Varying a minibinder against a bacterial HpcH/HpaI aldolase/citrate lyase domain-containing protein

The target is a bacterial HpcH/HpaI aldolase/citrate lyase domain-containing protein, and the starting design is a 71-residue minibinder. All structures and binding outcomes here are computed, not measured.

Target sequence: MARAWDHDPTTAARLLDAGAWGLVFPHVSTPEQAEKLAQAVRYPPRGNRSVGTGRCVTLAPDYRQRFDDAVLCIPQIEDMEGINNAEAIARVEGIDIGFLGPGDLAMSMGVAAGHPDHEAALQAFRAGCVKAGKPSGIPVKDSAEVKRRVAEGFQFIDFSNDMRFLEATAQAAYREATAG

Starting design: GPRWVLIILDADIYDRDGDVIEVEDAVARVRADRDLDEVAERLLDELSPVIREAYRRGLDVSIDIILWIEQ

Backbone model:
Amino acid sequence: MARAWDHDPTTAARLLDAGAWGLVFPHVSTPEQAEKLAQAVRYPPRGNRSVGTGRCVTLAPDYRQRFDDAVLCIPQIEDMEGINNAEAIARVEGIDIGFLGPGDLAMSMGVAAGHPDHEAALQAFRAGCVKAGKPSGIPVKDSAEVKRRVAEGFQFIDFSNDMRFLEATAQAAYREATAG
Amino acid sequence: GPRWVLIILDADIYDRDGDVIEVEDAVARVRADRDLDEVAERLLDELSPVIREAYRRGLDVSIDIILWIEQ
């Protein structure tokens, strides 16, 4: 999975050719934007992605049936216009997962993360995805937040933490060195 | 219904201009009551050669862990 830096179809094609099995597109606020993005990541006749070679055949080989025929198109919602359009965006054919940008959303709203209005917006987005029959996703910072967001009904949990990666690697190396 | 989780370790490799030049993933489908740390460590071992090669070349690597809970 890779994060696109814009909505340009050539950006999408480059990332997919680099081996991405899904793209997260920033600042999606309208269903019209979501429609264009869904077309940019699909081959004709479903969309307008250029026919090329990429690493997509190597994506998730253990789950090949789920990923061989489709790349995930994931709009990231980061402002109140997008929150208010959550169901409409998620309902767009070709959108696979509705994904939140809580940090940029908080900045757009002019409130701190954790403010009641911020949390209400996150839940409104999740509810809109439920109405559309699509999974919702959210980035998180730690395992306690993972548990909380899963319990709330988020289905796609993304966390990036170089420290946690390094800790897991260090623990594996320690166990190997001490197993005898 | 059973609760299945896809655990995805995703490595994005950047050139020195900050552009993504390679995306690598390791995936496992497990029961949600499984020890996910053990599975994540095994997936990390799968990606370790790619990650070490990127570091040897002086490239930046971003690692994400993604949990996708099935209904």
């Amino acid at each position: 999975m890779a994060r696109a830096w814009d909505h340009d179809p050539t950006t999408a094609a480059r990332l997919l050719d680099a081996g991405a099995w899904g793209l997260v597109f920033p600042h999606v606020s309208t269903p019209e934007q979501a429609e264009k993005l869904a077309q940019a990541v699909r081959y004709p006749p479903r969309g307008n992605r250029s026919v090329g070679t990429g690493r997509c055949v190597t994506l998730a080989p253990d789950y090949r049936q789920r990923f061989d025929d489709a790349v995930l198109c994931i709009p990231q919602i980061e402002d109140m216009e997008g929150i208010n359009n959550a169901e409409a965006i998620a309902r767009v054919e070709g959108i696979d997962i509705g994904f939140l940008g809580p940090g940029d959303l908080a900045m757009s709203m002019g409130v701190a993360a954790g403010h009641p209005d911020h949390e209400a917006a996150l839940q409104a987005f999740r509810a809109g995805c439920v109405k559309a029959g699509k999974p919702s996703g959210i980035p998180v910072k730690d395992s306690a937040e993972v548990k909380r967001r899963v319990a709330e009904g988020f289905q796609f949990i993304d966390f990036s933490n170089d420290m946690r990666f390094l800790e897991a690697t260090a623990q594996a190396a320690y166990r190997e060195a001490t197993a005898g | 219904g059973p609760r299945w989780v896809l655990i995805i370790l995703d490595a994005d490799i950047y050139d020195r201009d900050g552009d993504v030049i390679e995306v690598e993933d390791a995936v496992a489908r497990v029961r949600a009551d499984r020890d996910l740390d053990e599975v994540a460590e095994r997936l990390l071992d799968e990606l370790s050669p790619v990650i070490r090669e990127a570091y040897r070349r002086g490239l930046d690597v971003s690692i994400d862990i993604i949990l996708w809970i099935e209904q």

The binder's third strand pairs with a target strand, with backbone hydrogen bonds from I65, L67 and I69 to target F159, I157 and Q155. Between them, I66 and W68 lie against target F156 and its neighbours. On the second strand, V23 hydrogen-bonds to the backbone of target A18, while E22 and E24 form salt bridges with target R55. The binder's helix rests L44 on target F165 and T169. Below, residues are the binder's unless marked as the target's, and the starting design is the first running best.

With E22->K/R29->Q/I63->K, the binder is predicted to bind the target far less avidly. No reliable pose emerges, so any explanation rests on the old contacts. Lysine at 22 would face the like-charged target R55, and lysine at 63 puts a charge where isoleucine lay against target F165. R29 had no steady contact.

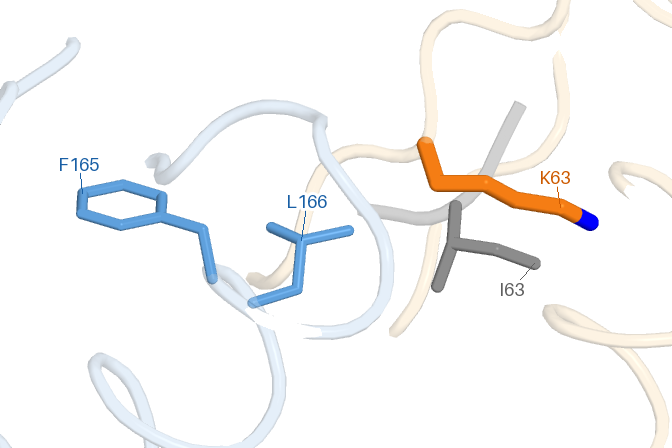
I63->K beside target F165 and L166, with the old side chain gray, the new one orange and target residues blue. These views use one predicted model apiece and draw its polar contacts as dashes; the text follows the consensus of the predictions, so the two can differ.

The binder bearing I21->F/A28->L/I69->S is expected to stick to the target far worse than the running best. Again the model cannot place it with confidence. I21 only grazed target A18 and A28 had no steady contact, whereas I69 covered target V150 and Q155. Small, polar serine plausibly gives up that cover, although the other replacements may contribute.

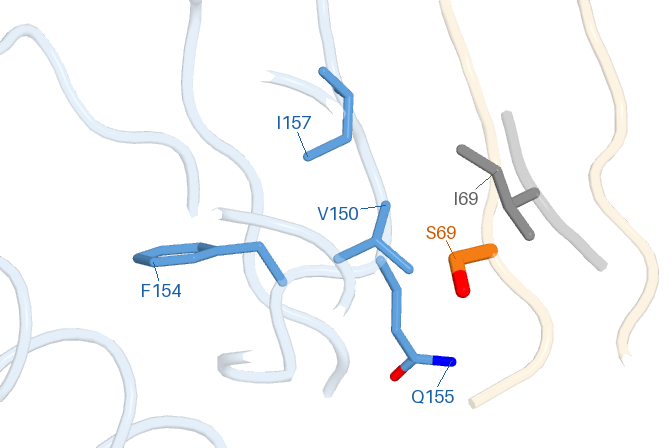
I69->S with target V150, F154, Q155 and I157.

Following L6->E, predicted binding is essentially unaltered. Leucine only brushed target F67, and glutamate makes no steady contact, so little seems at stake on this part of the first strand. The pose shifts and D19 gains a salt bridge with target R14, but the running best stays.

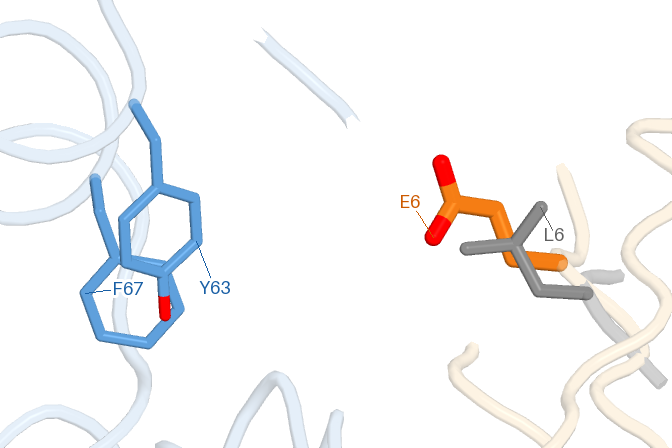
L6->E near target Y63 and F67.

Once E22->Q/E41->A/I69->P is made, the modelled binder grips the target far more loosely than the running best does. Q22 still touches target R55 but loses the salt bridge. P69 keeps the contact with target V150 and Q155, yet proline has no backbone NH, and the hydrogen bonds to target Q155 disappear. That probably frays the strand pairing. The pose shifts, and new helix contacts, including A41 on target F165, do not compensate.

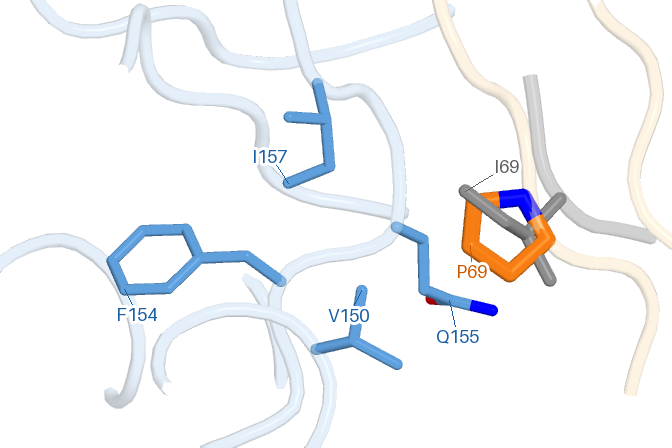
I69->P with target V150, F154, Q155 and I157.

The D12->L/Y55->R/I65->V variant is predicted to leave the binder better able to bind the target, and becomes the running best. L12 rests on target A2, which aspartate hardly reached. V65, still branched and suited to a strand, keeps the pairing with target F159 and adds contact with target M163. Binder position 55 has no steady contact before or after. In the shifted pose, D10 hydrogen-bonds to target W21 and D64 no longer sits close to the like-charged target D158. The credit cannot be divided among the replacements.

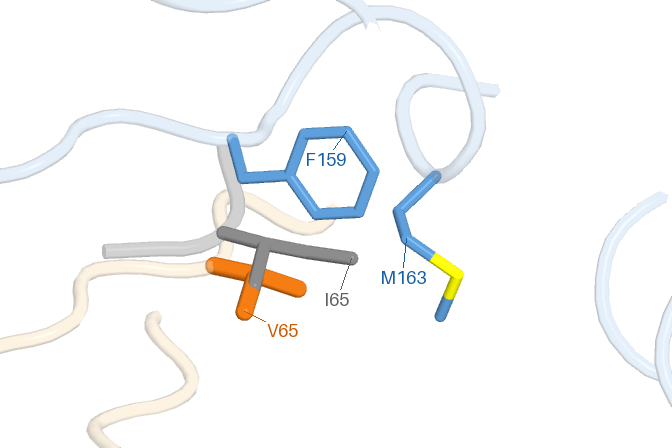
I65->V with target F159 and M163.

With L12->Y/Y14->D/V23->S, the model suggests the binder may well bind far less avidly. Y12 adds hydrogen bonds to the backbone of target M1 and A2, and position 14 stays clear of the target. S23 keeps the backbone link to target A18 but trades nonpolar contact with target G19 and A20 for hydrogen bonds. D25 also loses its hydrogen bond to target W21. The new polar contacts may not repay the cost of shedding water.

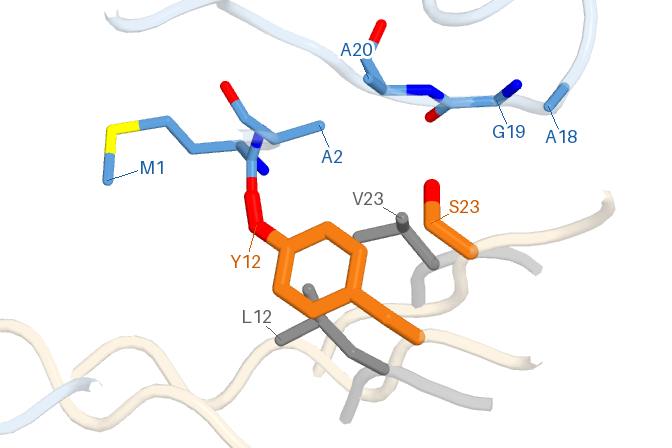
V23->S/L12->Y with target M1, A2, A18, G19 and A20.

The binder bearing D19->E is expected to stick about as well as the running best, which is retained. The longer loop side chain reaches target R14 for a salt bridge, while the pose shifts and V65 leaves target M163. The bridge may be too exposed to add much, or the two changes may cancel.

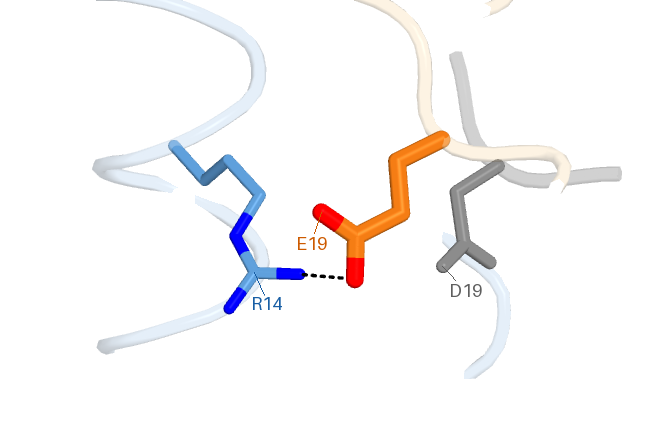
D19->E with target R14.

Following L36->I, computed binding is enhanced, and the replacement is carried forward. Leucine at this helix position had no steady contact, but isoleucine lies against target F159. As the pose shifts, D37 forms a salt bridge with target R164 and V65 gains backbone hydrogen bonding to target S160, while a few contacts elsewhere lapse. Moving the side-chain branch seems to seat both helix and strand better.

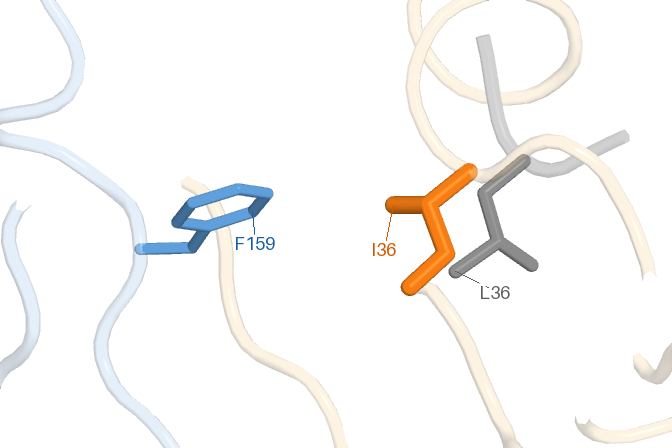
L36->I with target F159.

Once L9->V/D37->E/E41->A is made, the binder is predicted to grip more tightly, making this the new running best. E37 gives up the salt bridge with target R164 and approaches the like-charged target D162, but its longer side chain lies against target F159 and F165. A41 settles on target T169, where glutamate had no steady contact. Position 9 remains off the interface. Closer helix packing plausibly outweighs the poorer charge pairing, though no replacement is tested alone.

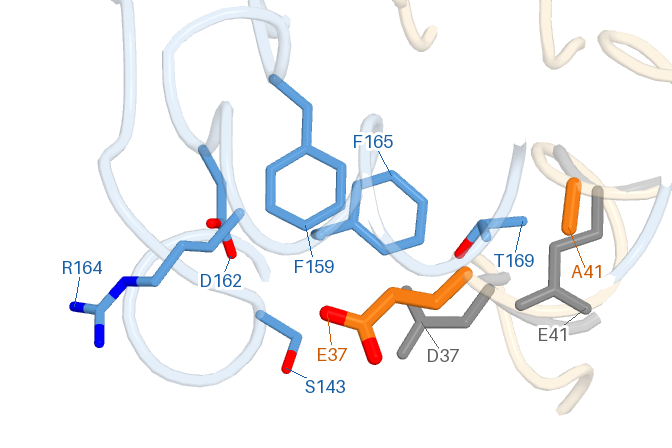
D37->E/E41->A with target S143, F159, D162, R164, F165 and T169.

The D10->W/V23->F/W68->Y variant is expected to leave the binder less able to bind. W10 touches target M1 but lacks aspartate's hydrogen bonds to target M1 and W21. F23 still covers target G19 and A20 but loses the backbone link to target A18, and Y68 no longer reaches target I97. I8 and I66 also come away from target W21, suggesting that the added bulk crowds this region.

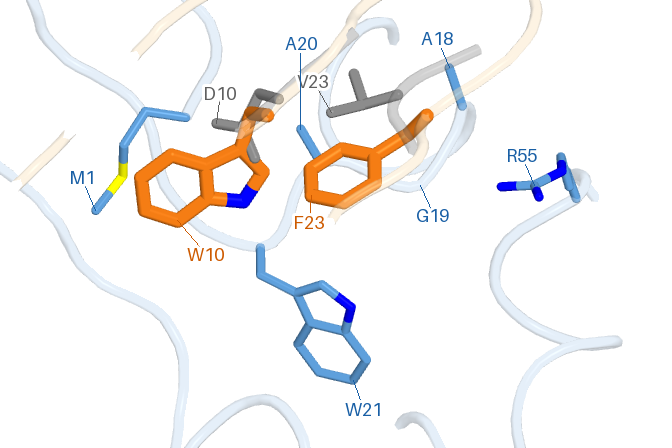
V23->F/D10->W with target M1, A18, G19, A20, W21 and R55.

With I36->N/A40->W/R52->G, the binder is predicted to bind less avidly. N36 leaves target F159 for a hydrogen bond with target Y174. A40 sat on target F165, whereas the much larger W40 meets target E167, A170 and Q171. E37 also loses both target phenylalanines, so the helix appears displaced from its aromatic seat. Position 52 has no steady contact either way, though glycine could destabilize the helix.

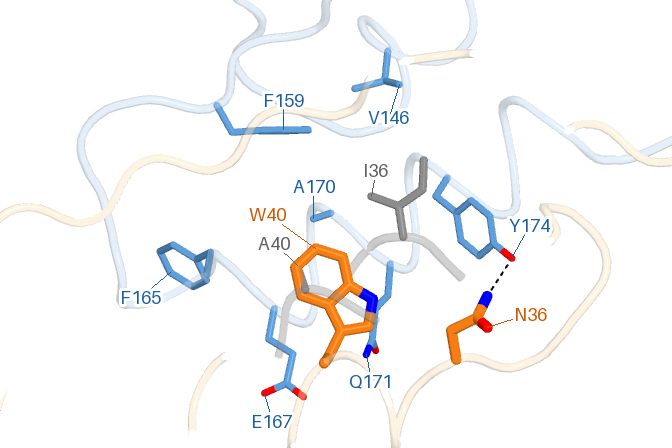
A40->W/I36->N with target V146, F159, F165, E167, A170, Q171 and Y174.

The binder bearing I8->V/E22->M/W68->Y sticks, by prediction, about as well as the running best and is not adopted. V8 still touches target W21, and this time Y68 keeps tryptophan's partners, target I97, P135, Q155 and F156. M22 forfeits the salt bridge with target R55. That bridge therefore looks dispensable, and tyrosine at 68 is unlikely to be the sole cause of the earlier decline.

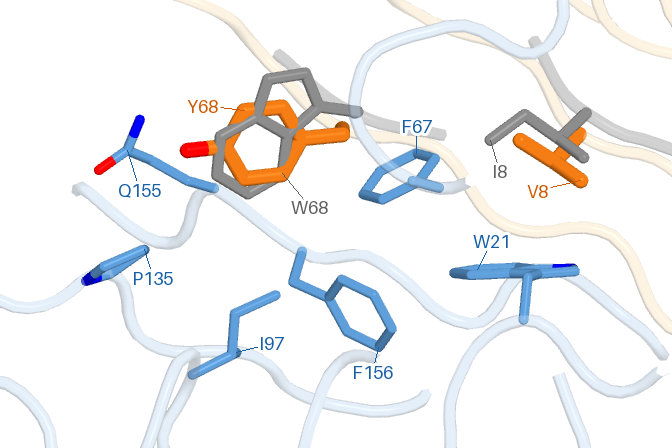
W68->Y/I8->V with target W21, F67, I97, P135, Q155 and F156.

Following I21->W/I63->R/I69->Q, predicted binding is greatly reduced. W21 of the binder only skims the target. R63 gains a salt bridge with target E167, while E37 leaves target F159 and F165. Q69 preserves the backbone bonds to target Q155 but loses target V150, hinting that position 69 needs nonpolar contact as well as strand pairing.

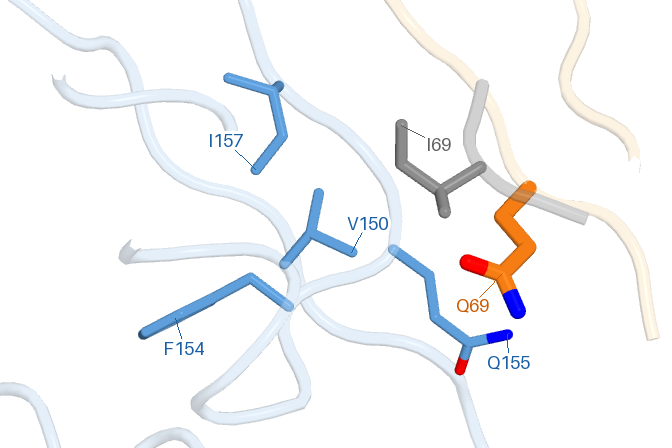
I69->Q with target V150, F154, Q155 and I157.

Once D64->S is made, the binder is expected to grip about as tightly as the running best, which stands. Both side chains only graze target M1 and S160, so the charge appears to matter little in this pose. Elsewhere, R52 gains a salt bridge with target E176 and E37 slips off target F165.

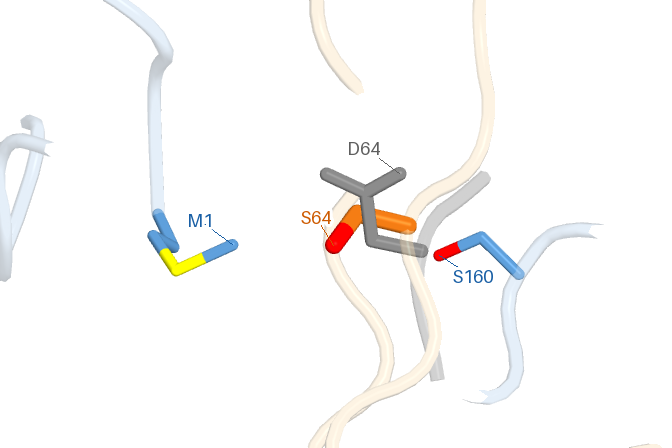
D64->S near target M1 and S160.

The V20->T/V23->M/I36->T variant is computed to leave the binder far less able to bind. T20 still touches target L15, though with a more polar side chain. M23 keeps valine's contacts and extends to target M1 and W21. T36 no longer reaches target F159, which is the clearest loss, but the contacts do not fully explain so large a drop.

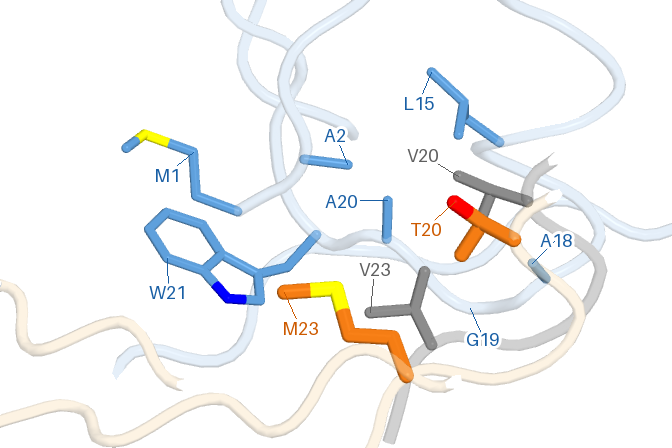
V23->M/V20->T with target M1, A2, L15, A18, G19, A20 and W21.

With W68->S, the binder is predicted to bind far less avidly. Tryptophan spread across target I97, P135, Q155 and F156, whereas serine scarcely reaches the last two. This lone replacement points to the large ring's coverage of a mostly nonpolar patch as a mainstay of the interface.

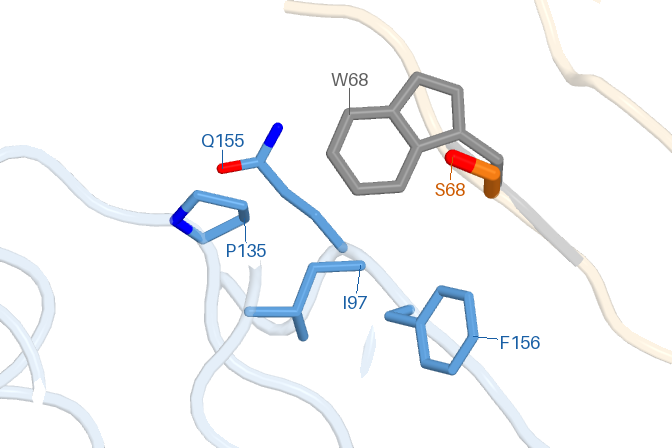
W68->S with target I97, P135, Q155 and F156.

The overall best carries L9->V/D12->L/L36->I/D37->E/E41->A/Y55->R/I65->V. It is predicted to bind far better than the starting design, with a confidently modelled interface.

Final design: GPRWVLIIVDALIYDRDGDVIEVEDAVARVRADRDIEEVAARLLDELSPVIREARRRGLDVSIDVILWIEQ

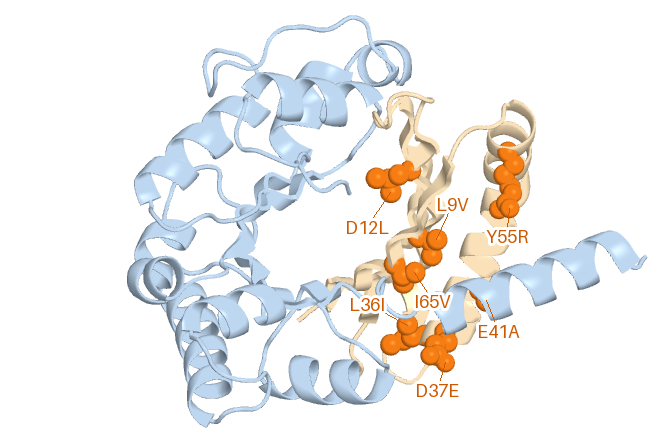
The final complex, with the target pale blue, the binder pale orange and side chains that differ from the start as orange spheres.

The predictions favor a binder that pairs V65, L67 and I69 with the target strand running from Q155 to F159. Position 68 wants a large aromatic side chain, with tyrosine apparently workable in place of tryptophan. Position 69 seems to need both a backbone NH and a nonpolar side chain for target V150. On the helix, the favored set is I36 and E37 against target F159, with small alanines at 40 and 41 against target F165 and T169. Near the target's N-terminal end, it is a compact V23 on target G19 and A20, L12 on target A2, and D10 hydrogen-bonding to target M1 and W21.

The clearest thing to avoid is a small polar residue at 68. Polar residues at 36 or 69, proline at 69, positive charge at 63, bulk at 10 or 40, and departures from valine at 23 also accompany weaker predicted binding, though always alongside other replacements. Added salt bridges and side-chain hydrogen bonds bring no dependable predicted gain, and look like a poor trade for strand pairing or snug nonpolar contact.